How do substitutions in a minibinder change its predicted fit to a PaaI family thioesterase?

What does the binder cover on this target? The target is a bacterial PaaI family thioesterase, and the covered surface is largely nonpolar: loops near the start of the chain, one face of a helix, and strand edges whose backbone is open to hydrogen bonding. A few charged and polar groups sit around it, some near the end of the chain. Enzymes of this family typically split thioester bonds in acyl-CoA molecules.

The target chain, numbered from its first residue: MADVPGFAGIIIPWSAELDLVTISADDGLCSMRLPSRAALADHADGIAPGAVASLIDHVCGAAIMSRQMPISISTLNLKIDHIRPATPGSDVTAWGHCYRMTDAFAFVRVEVWDQDPSDVFATAQAVFSVKHRAAA

The 66-residue binder before any substitution: MKYWLYDMMNNKLIKVKDIKEALELAKKSKKNGTFLLVEEDDGEAYAAALIVKIDGKVTVKPAKEN

Here is the predicted structure of the unmutated complex.
Amino acid sequence: MADVPGFAGIIIPWSAELDLVTISADDGLCSMRLPSRAALADHADGIAPGAVASLIDHVCGAAIMSRQMPISISTLNLKIDHIRPATPGSDVTAWGHCYRMTDAFAFVRVEVWDQDPSDVFATAQAVFSVKHRAAA
Amino acid sequence: MKYWLYDMMNNKLIKVKDIKEALELAKKSKKNGTFLLVEEDDGEAYAAALIVKIDGKVTVKPAKEN
């Protein structure tokens, strides 16, 4: 990682211990799952908030890229509303929708649940800067 | 031109010889995943394609001109 220059904004720098699973990534929509693992549970109440934030950021990036693949992206803001703690021992699923994309920006909404997608425990809204390949 | 495969599921960057090797590695993944083909030229790196592997099928969405 540190040996490859020019990757700012492409590589998400969070810990590799997440071990994410892609459920879907197409057409501006992305769903990923963060498996329940003891290494991620550093609080008695379940999964660490930082792990949820990293899952959200990965989902945002993949949703954007699945809508219109840019040559780079960079997070401008990410607002996470934490509704309740995650259920201990449960996998966590995030679903993101890149609902708008301009020449310079991408806009994403994310919902996060542990057991039932109708019982969301976190939501997020995000804005990314994007850079596209220049037209010839 | 140098090529890399970024494994988003494991946050790992793997040097590859070409696009064919990147696709072979993505297909060999044990679980469903999302990957980026990264091109590096003259010290600058850019995302070149999104690679998605779901249930043994690999799809590719290349970076498009706007």

How does that starting design hold on? The binder's M9 and N32 pair backbone to backbone with the target's L20 and T22, and its A47 does the same with I71. Binder residues W4, Y6, L13, L36 and L50 lay nonpolar surface over the target's V4, I11, M65 and M69, among others. Binder K31 forms a salt bridge with the target's D19. Structures and outcomes alike are computed: a prediction model's view of the interface, not a laboratory assay, settles every comparison below, and real binding is unknown.

What happens if A48, on the binder's fourth strand, becomes valine (A48V)? The alanine makes only slight contact with the target's M69 and R133. The substitution is predicted to destabilize the complex, so the starting design remains the reference. V48 still brushes M69 but no longer reaches R133. Elsewhere, binder M8 moves from H58 and M65 to A62, and A47 loses its side-chain packing on I71. The extra bulk may disturb the neighboring contacts, though the model doesn't show how.

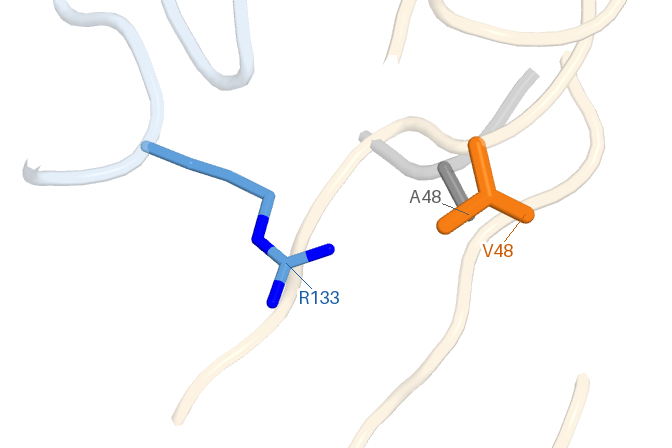
Close-up of A48V beside the target's R133, with the old side chain in gray, the new one in orange and the target's residue in blue. Only one of the repeated predictions is pictured each time, with dashes for its possible hydrogen bonds; only those that persist from model to model count as bonds in the text.

Can the second-strand residue L13 be exchanged for a polar one, as in L13Q? In the reference, the leucine packs against the target's M1 and V4. This round, too, is predicted to destabilize the complex, and the reference stays put. Q13 keeps only a light touch on V4, and binder M8 loses its packing on H58. A likely reason is that a polar side chain is a poor replacement for a nonpolar one against methionine and valine.

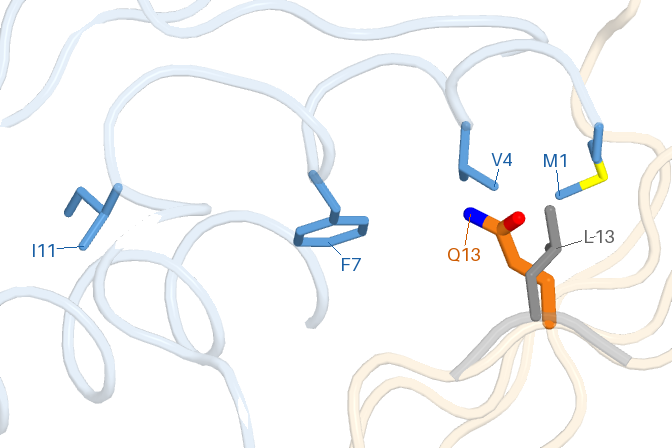
Close-up of L13Q with the target's M1, V4, F7 and I11.

Does a positive charge help at loop position 10, near the target's acidic D19 (N10K)? The asparagine it replaces has slight contact with A16 and D19. The prediction is for essentially unchanged stability, and the substitution is not carried forward. K10 lightly touches the target's E17, L18 and D19, while binder K31 loses its side-chain hydrogen bonds to the backbone of D19 and L20. One lysine's gain may be offset by the other's loss.

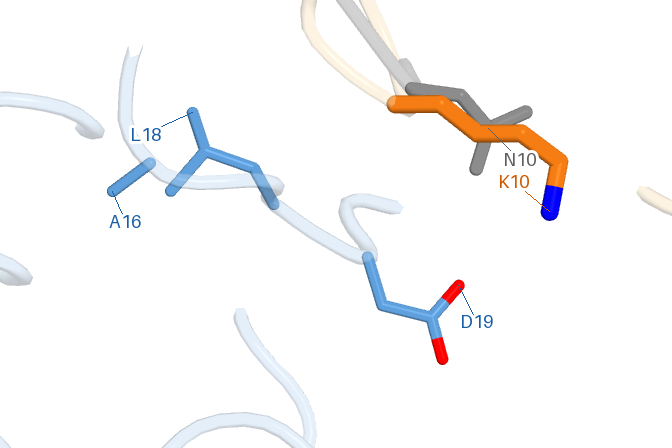
Close-up of N10K with the target's A16, L18 and D19.

Back at position 13, what if the leucine is simply shortened (L13A)? The residue at stake is again the one resting on the target's M1 and V4. The complex is predicted to be destabilized, and the starting design is still the reference. A13 only skims V4. There are gains elsewhere: binder N11 hydrogen-bonds to H58, and K12 forms a salt bridge with E17. K31, however, loses its hydrogen bond to the backbone of L20. Lost nonpolar contact is the probable cause, as it could be for glutamine here.

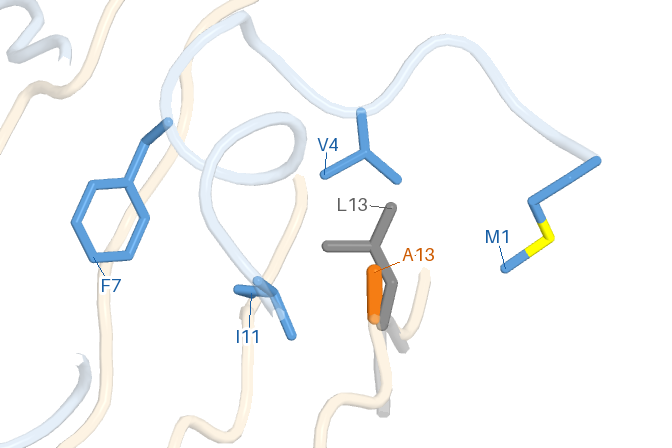
Close-up of L13A with the target's M1, V4, F7 and I11.

Is there room for a large nonpolar side chain at A49 on the fourth strand (A49L)? The alanine lies close to the target's M69 with very little contact. This substitution is predicted to destabilize the complex strongly, and the reference does not change. The model can no longer place L49 reliably against the target, so there are no new contacts to interpret. Leucine's greater size is a plausible culprit, but the contacts can't confirm it.

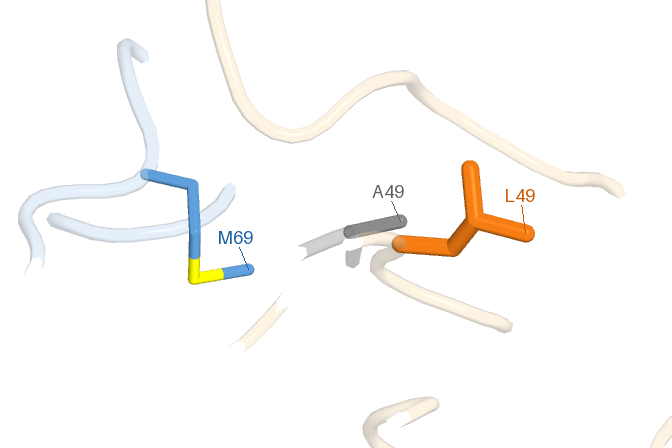
Close-up of A49L with the target's M69.

What if N11, on the second strand, loses its side chain altogether (N11G)? That asparagine hydrogen-bonds through its side chain to the backbone of the target's I12 and W14, and packs on A16. The substitution is nevertheless predicted to stabilize the complex, and the design carrying N11G becomes the reference. G11 barely meets S15. Elsewhere, binder M9 gains backbone pairing with D19, K31 packs on D19, and E39 forms a salt bridge with R133, while M8 gives up its backbone hydrogen bond to H58. The contacts at position 11 itself don't explain the gain.

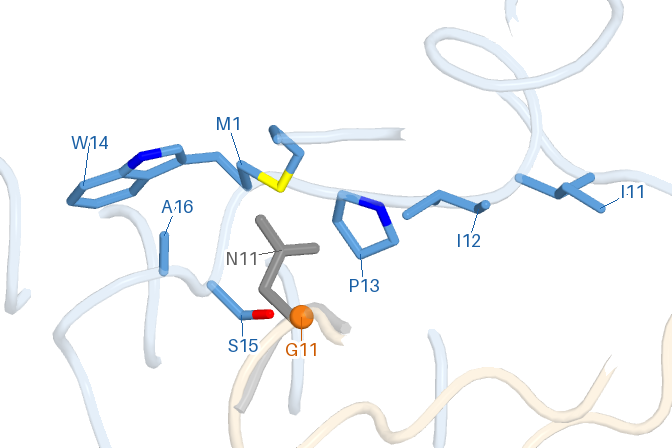
Close-up of N11G with the target's M1, I11, I12, P13, W14, S15 and A16.

Near the binder's end, what do K64E/N66F do together? K64 has only slight contact with the target's M69 and R133; N66 hydrogen-bonds to Q68 through its side chain and packs on H132. The pair is predicted to stabilize the complex, and both substitutions join the reference. E64 now pairs by backbone with M69 and R133, and its side chain hydrogen-bonds to the backbone of M69. F66 spreads over M101, T102, D103 and H132. Binder E39 loses its salt bridge with R133. The broad aromatic contact probably contributes, but since the two arrived together, neither can be given the credit.

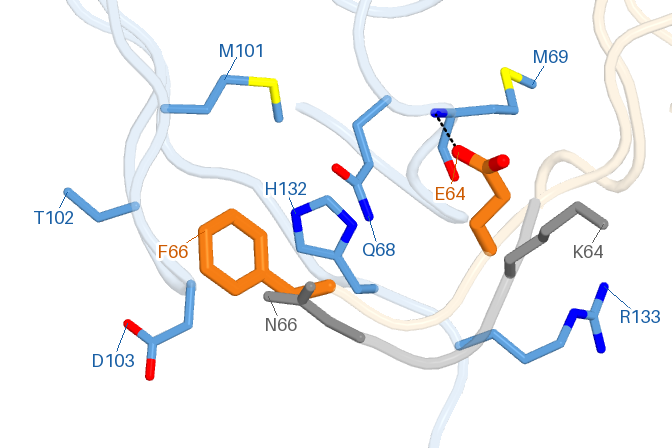
Close-up of N66F and K64E with the target's Q68, M69, M101, T102, D103, H132 and R133.

Could the nearby loop residue A63 fill more space as valine (A63V)? The alanine sits lightly against the target's M69, P70, I71 and R133. The substitution is predicted to destabilize the complex, leaving the reference as it was. V63 actually packs more fully on all four of those residues, yet binder E64 loses its backbone pairing with R133 and E65 loses its packing on A134. The added bulk may come at the expense of the neighboring contacts.

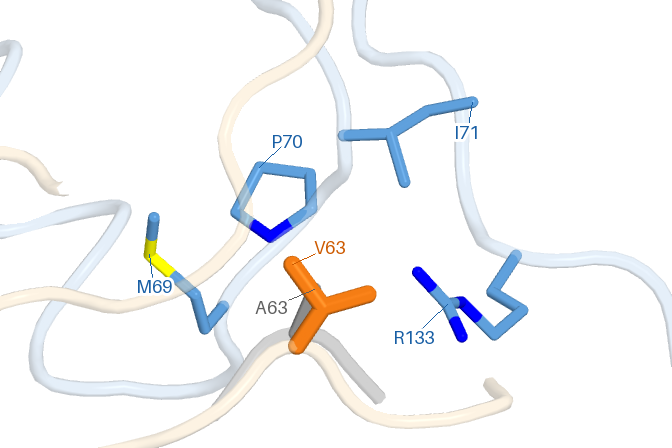
Close-up of A63V with the target's M69, P70, I71 and R133.

And if A63 becomes a much larger aromatic residue (A63F)? The starting point is the same light contact with M69, P70, I71 and R133. Now the complex is predicted to be strongly destabilized, and the reference holds. F63 has no dependable position in the model, so its contacts can't be read. Together with valine's result, this suggests that size is a problem here.

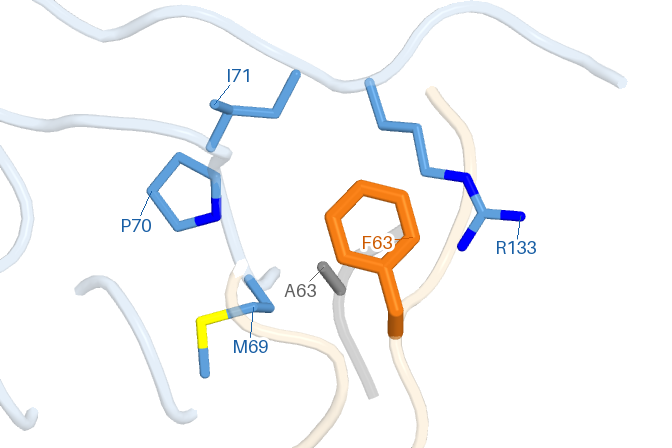
Close-up of A63F with the target's M69, P70, I71 and R133.

Does a polar side chain matter at A47, where the fourth strand runs along the target's I71 (A47N)? The alanine pairs with I71 through its backbone and packs on it. Predicted stability is essentially unchanged, and the substitution is left out of the reference. N47 keeps both interactions and adds packing on M69. Binder A63 also gains packing on M69, while K61 loses its contact with Q68. The preserved backbone pairing may be why so little changes, since it does not depend on the side chain.

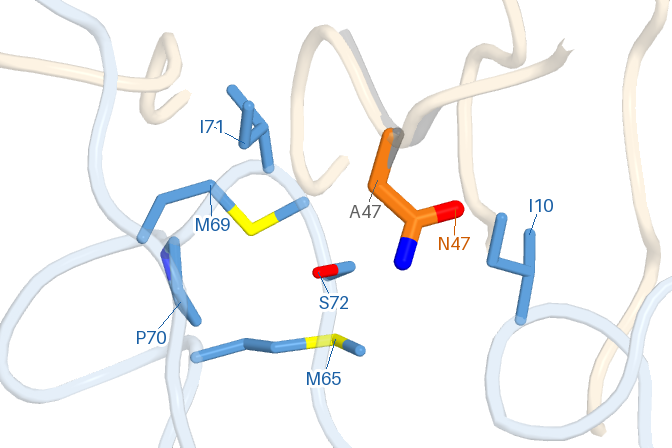
Close-up of A47N with the target's I10, M65, M69, P70, I71 and S72.

What does a slightly smaller nonpolar residue do at L36, in the middle of the third strand (L36V)? The leucine packs on the target's M65. The substitution is predicted to stabilize the complex, and it enters the reference. V36 keeps M65 and adds I10. Some contacts elsewhere go: L13 no longer packs on M1, K61 loses Q68, and E64 loses its backbone pairing with M69. Valine's shape may suit the space between I10 and M65 better.

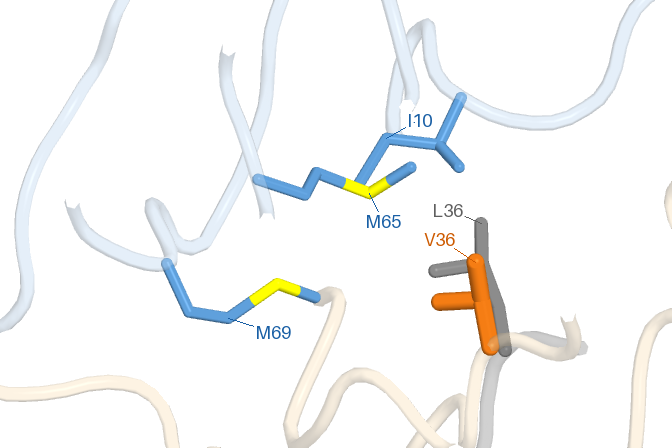
Close-up of L36V with the target's I10, M65 and M69.

Does reversing the charge at K2, near the start of the first strand, have any effect (K2E)? The lysine has no steady contact with the target. Predicted stability is much the same, and the reference is kept. E2 finds no steady contact either, although binder E64 regains its backbone pairing with M69. A residue that doesn't engage the target would be expected to have little influence.

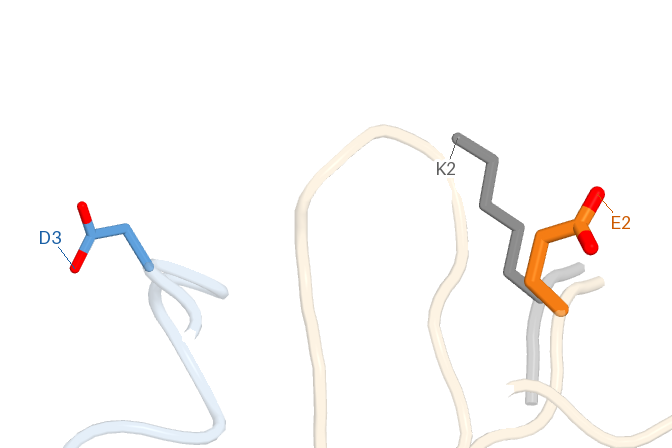
Close-up of K2E with the target's D3.

What if the fourth strand loses an aromatic ring and gains a little bulk at once (Y46G/A49V)? Y46 packs on the target's I71, and A49 only grazes M69. The pair is predicted to destabilize the complex strongly, so neither substitution is adopted. The model gives no trustworthy placement for G46 or V49. Losing the tyrosine's packing could well hurt, but the two effects can't be separated.

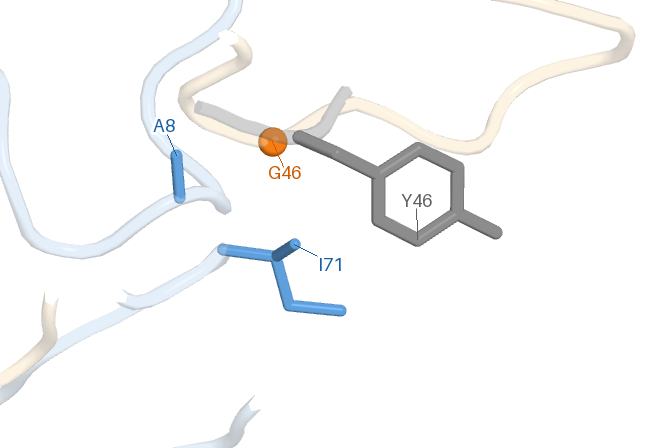
Close-up of Y46G, the variant laid onto the earlier design's pose, with the target's A8 and I71.

Can A45, at the beginning of that strand, turn polar (A45N)? The alanine packs on the target's P5. Stability is predicted to hold about level, and the reference is retained. N45 packs on F7 instead. Binder I54 gains contact with T22, while K61 loses M69 and the side chain of E65 loses its hydrogen bond to the backbone of A136. One small packing contact replaces another, which may explain the near balance.

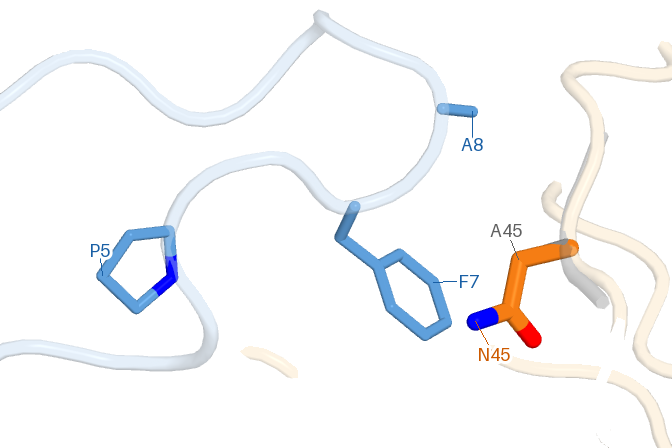
Close-up of A45N with the target's P5, F7 and A8.

What follows from placing a charge on the third strand and an aromatic ring in the end loop (V36E/E64F)? V36 packs on the target's I10 and M65; E64 has slight contact with Q68, M69, H132 and R133. The prediction is a strongly destabilized complex, and the reference is untouched. E36 packs on M65 and M69 but leaves I10, and F64 packs on R133. Binder L50 and K61 both lose M69, and A63 loses its backbone hydrogen bond to R133. A charged group among nonpolar residues is a likely cost, though the share of each substitution is unknown.

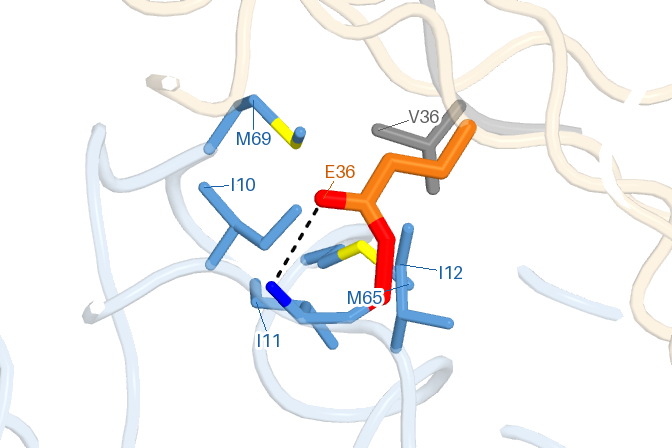
Close-up of V36E with the target's I10, I11, I12, M65 and M69.

Would a negative charge at A48 serve better than the valine seen earlier (A48D)? In the current reference, the alanine just touches the target's R133. The substitution is predicted to leave stability about the same, and it is not carried forward. D48 does form a salt bridge with R133, as opposite charges allow. That gain may be offset by costs the contacts don't reveal.

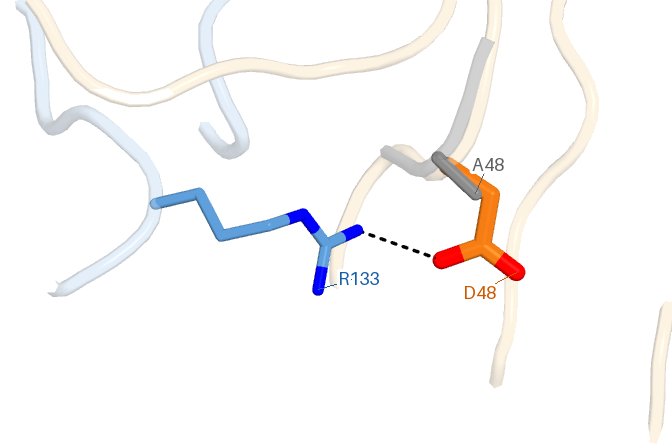
Close-up of A48D with the target's R133.

Which design stands as the overall best? It is the reference that combines N11G, K64E/N66F and L36V, and it is predicted to be far more stable in complex than the starting design: MKYWLYDMMNGKLIKVKDIKEALELAKKSKKNGTFVLVEEDDGEAYAAALIVKIDGKVTVKPAEEF

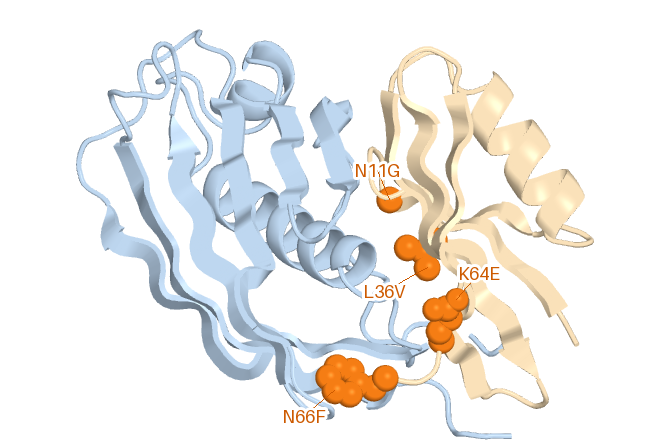
The whole final complex, with the target in pale blue, the binder in pale orange, and the side chains that differ from the start shown as orange spheres.

What, then, does this target want from a binder? The predictions favor nonpolar side chains over its nonpolar surface. Position 13 should stay leucine rather than alanine or glutamine, and position 36 favors valine over leucine, resting on I10 and M65. Glutamate at 36 looks unwise, though it was only seen alongside E64F. Y46, packed on I71, is probably worth keeping, with similar doubt because its loss came with A49V.

Where should side chains stay small? Position 63 favors alanine over valine and, more strongly, over phenylalanine. Leucine at 49 is predicted to be very costly, and position 48 does not favor valine, while aspartate there is merely tolerated. Glycine is favored over asparagine at 11, even though it gives up hydrogen bonds, so a count of contacts is not a safe guide by itself.

And what holds the edges? Backbone pairing by M9, N32 and A47 with L20, T22 and I71 persists in the final design, as does K31's salt bridge with D19. At the binder's end, glutamate at 64 with phenylalanine at 66 is favored as a pair, the ring covering M101, T102, D103 and H132. Positions 2, 10, 45 and 47 tolerate the substitutions tried there, which makes them places to adjust other properties rather than likely sources of predicted affinity.